User: The target is a sporulation protein from Bacillaceae: MDQSLTYLQEVLSNYTEEIDAIRDIDEKISTNQYPSENLFSRDLDEEESRILREIILKEIHHANESGDHERGYQLHEVYELLY

The starting binder is a nanobody, numbered sequentially along its chain: ELQLVESGGGLVQAGGSLTVSCAASGFAGNIIAMGWSRQAPGKERELVAAIEVGRGTTYADTVKGRFTISRDNAKNTLYLQMNSLKPEDTAMYYCAARDLTVDSDSDDPFNYWGQGTQVTVSG

Backbone model:
Amino acid sequence: MDQSLTYLQEVLSNYTEEIDAIRDIDEKISTNQYPSENLFSRDLDEEESRILREIILKEIHHANESGDHERGYQLHEVYELLY
Amino acid sequence: ELQLVESGGGLVQAGGSLTVSCAASGFAGNIIAMGWSRQAPGKERELVAAIEVGRGTTYADTVKGRFTISRDNAKNTLYLQMNSLKPEDTAMYYCAARDLTVDSDSDDPFNYWGQGTQVTVSG
Repeated sequence: MDQSLTYLQEVLSNYTEEIDAIRDIDEKISTNQYPSENLFSRDLDEEESRILREIILKEIHHANESGDHERGYQLHEVYELLY
Repeated sequence: ELQLVESGGGLVQAGGSLTVSCAASGFAGNIIAMGWSRQAPGKERELVAAIEVGRGTTYADTVKGRFTISRDNAKNTLYLQMNSLKPEDTAMYYCAARDLTVDSDSDDPFNYWGQGTQVTVSG
């Protein structure tokens, strides 16, 4: 699995028990086995992209504040592909 | 559509305690955050406490150690337990929520608000 998508699924795992829309996105990643974050982003609709943008941006800020710059970098790679 | 209804406000003496509640009805499967804000007459609305999925709880410095926020997911109800109340806590208390699937044009962390419940602390 793409390394950026691995970091993304870790983020989503904090939400999948409580948030229906995020659980659906996480299942899409697990089911389709995307080889890249670019191919994953092409498979998103407008609502899915907006949802991920909100969640990922918050996690990028948290990762950078905590000094986890690798996590911040990998999440930013996905974030740049979302509209 | 999501609706928030607060209850439990009232008059209480300084040093006393009060619990306010917020019942959420409607579609709640995508509520990523809930919280309490308050507004005293002539002042700006301020965040008192919040619960965010994935991040836990946050409190304003002015209430930390005295107020406790909690959520009963089975009943879709948010609570604020207020202890050691002071006259400065007198305000209208608003329940708020962030529905992740609702598009918003603003930077407001919440996109749904209740009508509020009045808390008055005499003393």

Expert: All structures and outcomes here are model-based predictions, untested by experiment.

User: Predict the direction in which the binder substitution Asp103Glu shifts affinity.

Expert: Neither direction; predicted affinity is about the same. In CDR3, Asp103 rests against the target's Arg50 and forms a salt bridge with it. The longer glutamate keeps the contact but loses the bridge, suggesting that this charge pair adds little. Asp103 stays.

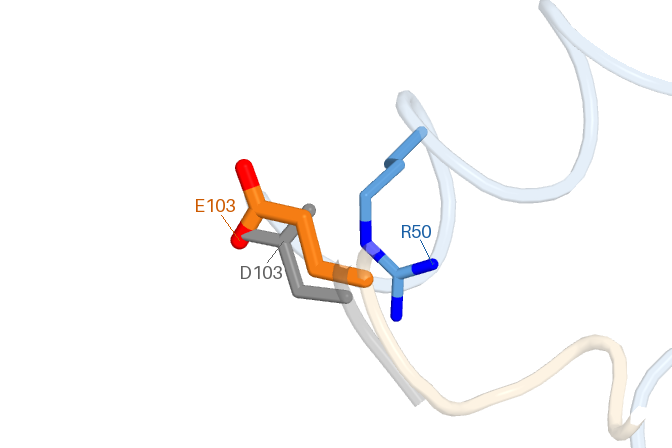
Asp103Glu beside target Arg50, with the old side chain gray, the new one orange and the target blue. In every panel, a dashed line is a polar contact in that particular model; the description keeps to bonds found in a majority of the models.

User: True or false: Val53Lys with Arg98Lys would be expected to favor binding.

Expert: False; the pair is predicted to disfavor it strongly and is dropped. Val53 in CDR2 nestles against the target's Tyr15, Glu18 and Ile19, while Arg98 in CDR3 forms a salt bridge with target Glu54. The mutant cannot be placed reliably on the target. A charge in a largely nonpolar site or a disrupted bridge could be responsible, but the effects cannot be separated.

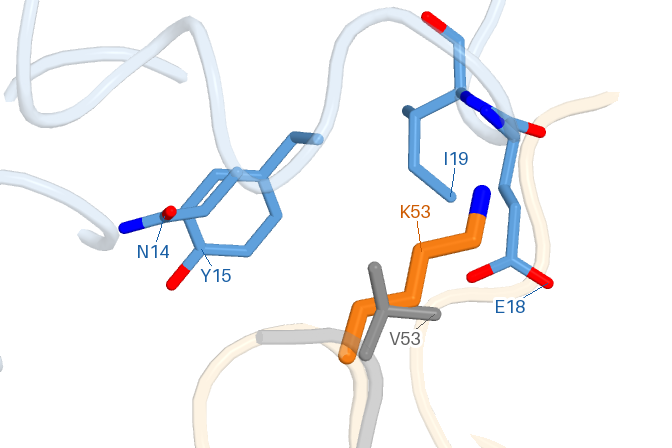
Val53Lys laid onto the earlier pose, near target Tyr15, Glu18 and Ile19.

User: After Val53Leu, does the modelled binder hold the target more or less avidly?

Expert: Less avidly, by prediction, so Val53 stays. Leucine touches the same three target residues, and the binder's Asn30 and Ile32 even gain contact with target Ile19. The contacts do not explain the decline, though the site may prefer valine's compact shape.

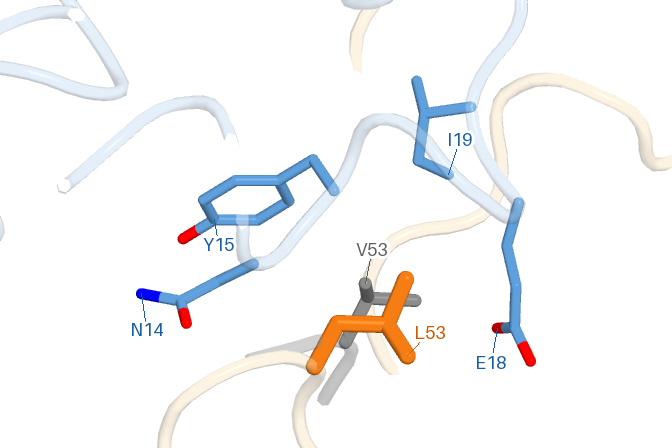
Val53Leu beside target Tyr15, Glu18 and Ile19.

User: Which way do Asn30Met and Val102Trp together shift predicted affinity?

Expert: Downward; computed affinity drops sharply, and neither is kept. Asn30 in CDR1 hydrogen-bonds to the backbone of target Asp20 and Ala21, whereas Val102 in CDR3 only grazes target Arg50. No dependable binding arrangement emerges for the mutant. Methionine cannot reproduce the amide's hydrogen bonds, but tryptophan's bulk may also matter.

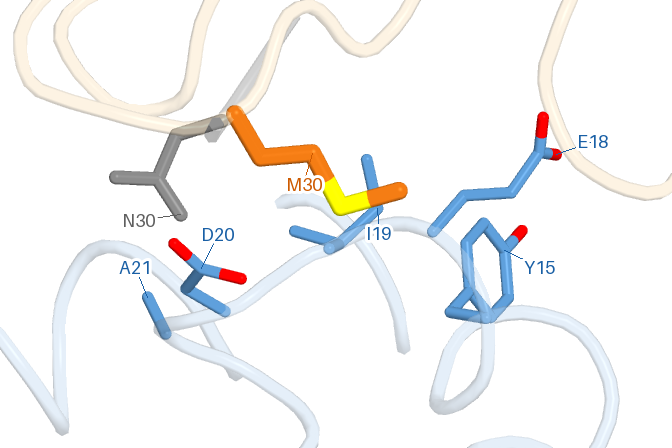
Asn30Met laid onto the earlier pose, near target Ile19, Asp20 and Ala21.

User: True or false: relative to the best design so far, Arg55Phe would favor binding in the model.

Expert: True; predicted binding improves, making this the best design so far. Arg55 in CDR2 forms a salt bridge with target Glu59 and touches target His62. Phenylalanine gives up the bridge but lies against the target's Lys58, Glu59 and His62. Its ring probably suits the hydrocarbon portions of those side chains, and it removes a positive charge near that lysine.

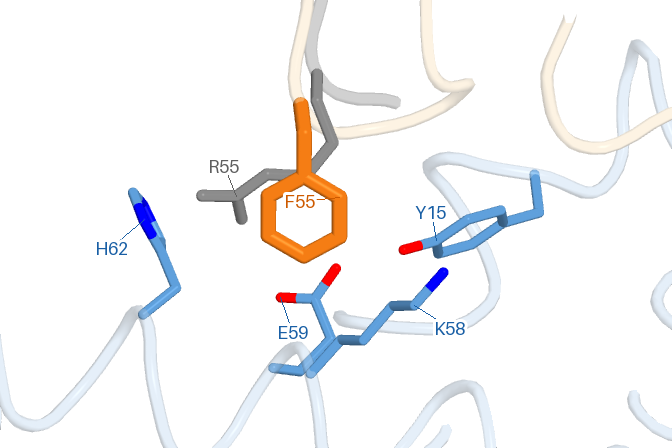
Arg55Phe beside target Lys58, Glu59 and His62.

User: With Gly29Ile added, is binding expected to be more or less avid?

Expert: Far less avid, the model suggests, so Gly29 stays. This CDR1 glycine makes a backbone-to-backbone hydrogen bond with target Asp20, and with isoleucine the binder's placement becomes uncertain. Such a close approach may leave no room for a branched side chain, or may require glycine's unusual backbone freedom.

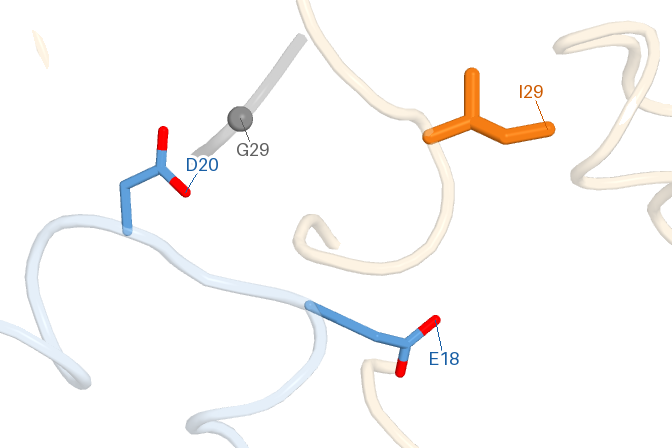
Gly29Ile laid onto the earlier pose, near target Glu18 and Asp20.

User: Predict how Leu100Thr shifts affinity.

Expert: Downward; predicted affinity falls steeply, and Leu100 is retained. This CDR3 leucine sits among the target's Ile22, Ile51, Glu54 and Ile55, a mostly hydrophobic helical surface. The mutant has no trustworthy docked position. Threonine is shorter and polar, so it probably covers those isoleucines poorly.

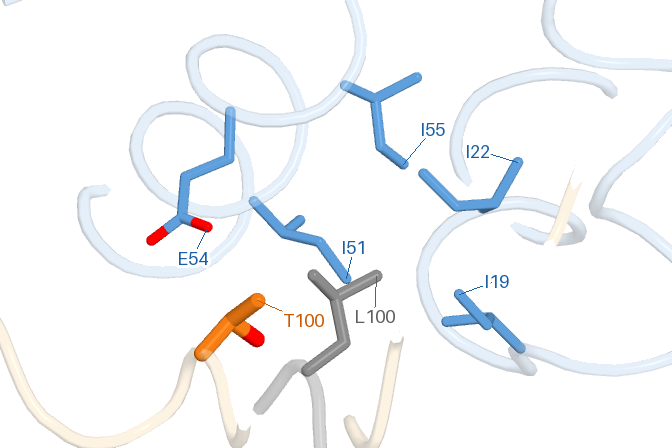
Leu100Thr with target Ile22, Ile51, Glu54 and Ile55.

User: True or false: Ser106Pro would be predicted to favor binding.

Expert: True; modelled binding improves, and Pro106 joins Phe55 in the best design so far. Neither serine nor proline at this CDR3 position touches the target consistently, so contacts offer no explanation. Proline restricts the backbone and might steady the loop in a useful shape.

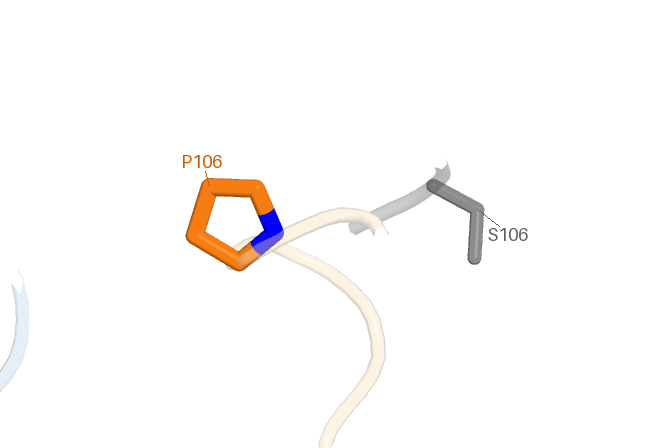
Ser106Pro, with the old binder laid onto the new pose and no target residue near enough to draw.

User: After Phe55Tyr, is modelled binding more or less avid?

Expert: Apparently neither; predicted binding looks unchanged, and Phe55 stays. Tyrosine still leans on the target's Lys58 and His62, while the contact with target Glu59 becomes a hydrogen bond. The ring seems to be what counts, perhaps because the new bond merely replaces bonds to water.

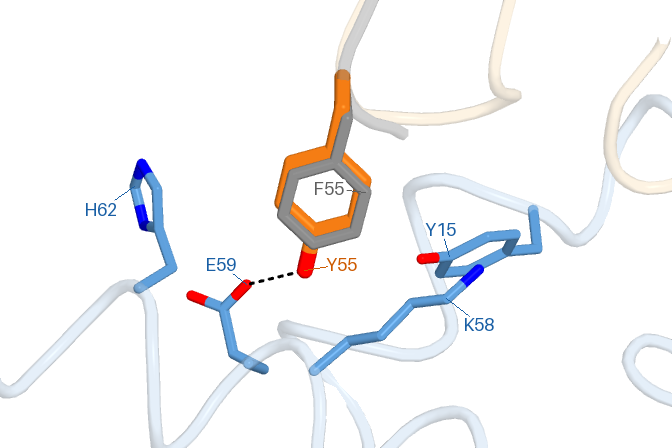
Phe55Tyr beside target Lys58, Glu59 and His62.

User: In which direction does Leu100Phe move computed affinity?

Expert: Downward, by a large predicted margin, so Leu100 remains. Leucine fills the target's isoleucine patch and its backbone hydrogen-bonds to target Arg50; with phenylalanine, the model settles on no convincing complex. Since threonine also fares badly, the site seems to demand a particular size and shape as well as hydrophobicity.

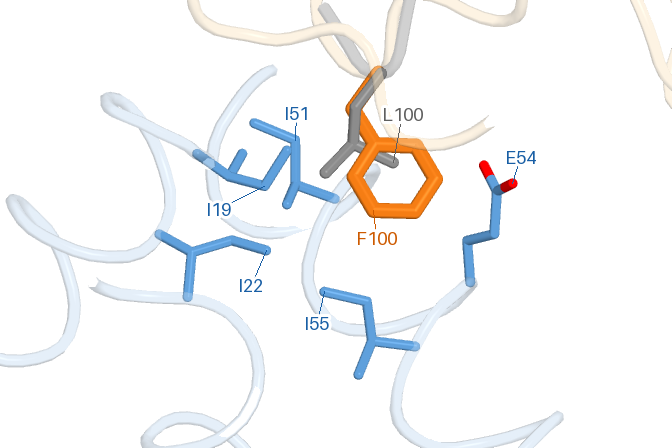
Leu100Phe with target Ile22, Ile51, Glu54 and Ile55.

User: True or false: Gly54Asp with Thr101Asn would be expected to favor binding.

Expert: False; predicted binding is essentially unaffected, and neither is kept. In CDR2, Gly54 only brushes target Tyr15. Aspartate presses against it and hydrogen-bonds to target Asn14, but approaches the like charge of target Glu59. In CDR3, Asn101 loses threonine's backbone hydrogen bond to target Arg50, and the neighboring Leu100 loses contact with target Ile22 and Ile55. Gains and losses may cancel.

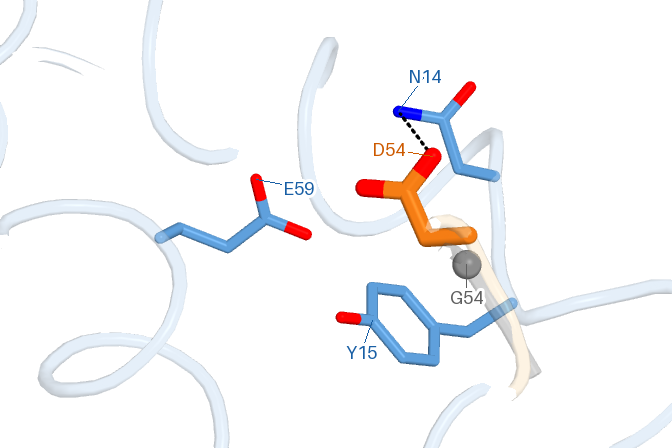
Gly54Asp beside target Asn14, Tyr15 and Glu59.

User: Does Asp103Ile make predicted binding more or less avid?

Expert: Neither, it seems; computed binding holds level, so Asp103 stays. Isoleucine still touches target Arg50 but cannot form a salt bridge, further evidence that the negative charge here is dispensable.

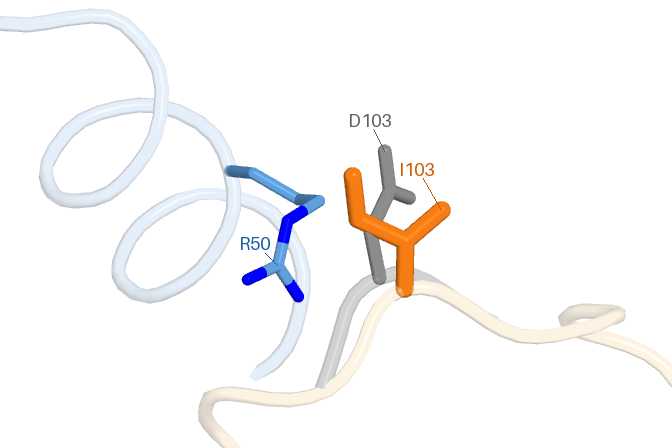
Asp103Ile beside target Arg50.

User: Predict the direction in which Val102Thr shifts affinity.

Expert: Neither direction; expected affinity is about the same, and Val102 stays. In the best design so far, this residue makes a backbone hydrogen bond with target Arg50. Threonine, similar in shape though more polar, preserves that bond, which may explain the tolerance.

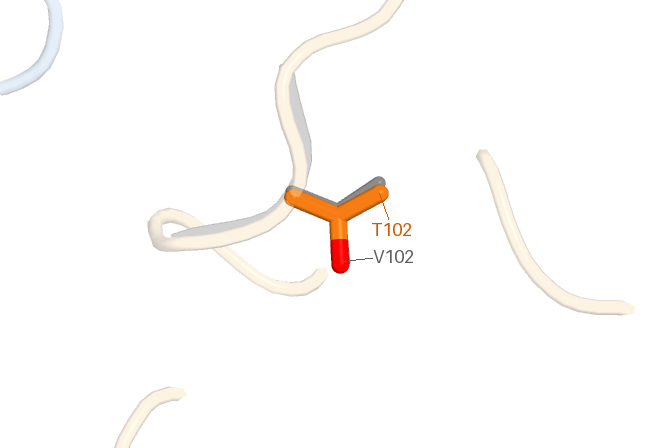
Val102Thr, with no target residue near enough to draw.

User: True or false: Val53Trp would favor binding in the model.

Expert: False; it is predicted to disfavor binding greatly and is discarded. Tryptophan keeps valine's contacts with target Tyr15, Glu18 and Ile19 and adds a hydrogen bond to that glutamate, which also gains a salt bridge from the binder's Arg71. However, binder Glu52 loses its bridge to target Lys58. Together with the leucine result, this suggests that extra bulk disturbs the fit even while adding contacts.

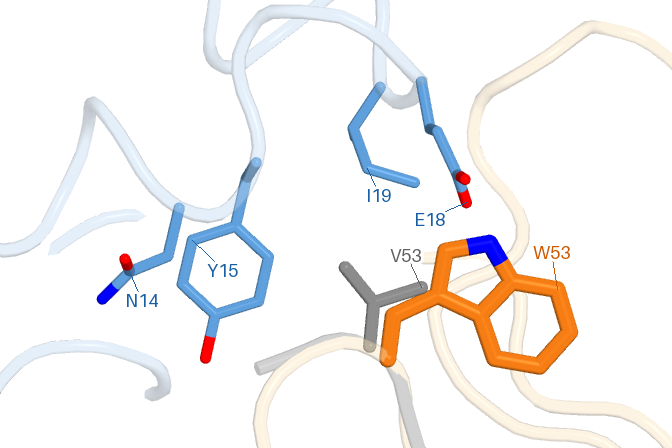
Val53Trp beside target Tyr15, Glu18 and Ile19.

User: After Ala33Arg and Asn111Asp, is binding expected to be more or less avid?

Expert: More avid, by prediction, and both enter the best design so far. Ala33 in CDR1 has no lasting target contact, and arginine there comes near target Lys58, a normally unfavorable pairing of like charges. Position 111 in CDR3 makes no consistent contact before or after. The contacts leave the gain unexplained, and neither substitution can be credited alone.

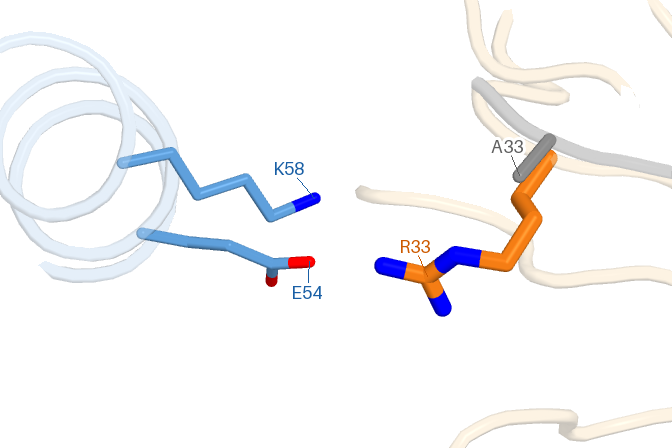
Ala33Arg near target Glu54 and Lys58.

User: Which way does Asp103Pro shift modelled affinity?

Expert: Neither way; predicted affinity is roughly unchanged, and Asp103 is kept. Like glutamate and isoleucine, proline remains against target Arg50 without the salt bridge. This position appears to accept even a constrained backbone.

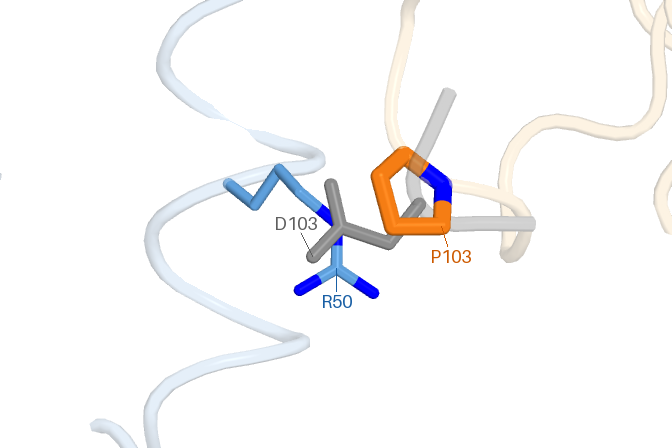
Asp103Pro beside target Arg50.

User: Which design is best overall?

Expert: The one carrying Ala33Arg, Arg55Phe, Ser106Pro and Asn111Asp. It is predicted to bind far better than the start, with a confidently modelled interface.

Its sequence is: ELQLVESGGGLVQAGGSLTVSCAASGFAGNIIRMGWSRQAPGKERELVAAIEVGFGTTYADTVKGRFTISRDNAKNTLYLQMNSLKPEDTAMYYCAARDLTVDSDPDDPFDYWGQGTQVTVSG

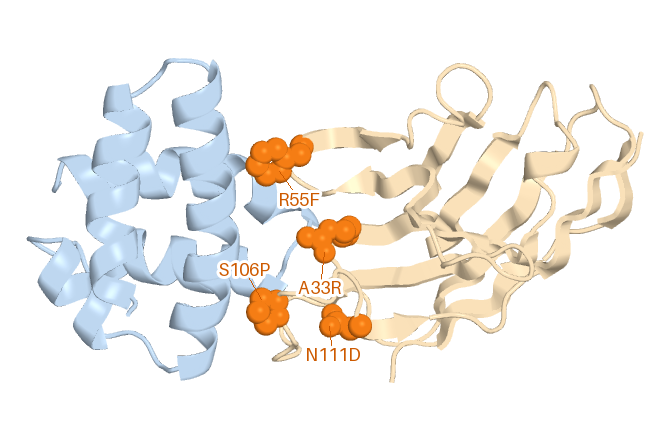
The final complex, with the target pale blue, the binder pale orange and side chains that differ from the start as orange spheres.

User: What does this target want from a binder?

Expert: The predictions favor closely fitted nonpolar side chains: Leu100 on the target's Ile22, Ile51 and Ile55, and compact Val53 against its Tyr15, Glu18 and Ile19. At binder position 55, they favor phenylalanine or tyrosine beside target Lys58, Glu59 and His62.

The preferred design also keeps Gly29 and Asn30 bonded to the target backbone around Asp20, and salt bridges from binder Glu52 and Arg98 to target Lys58 and Glu54, respectively, although of these only Gly29 is varied alone. Pro106 and the Arg33–Asp111 combination are favored for reasons the contacts do not reveal. Near target Arg50, binder position 103 tolerates varied chemistry, and 102 accepts threonine.

The predictions argue against bulk at binder position 29, anything larger than valine at 53, and either a small polar residue or an aromatic ring at 100.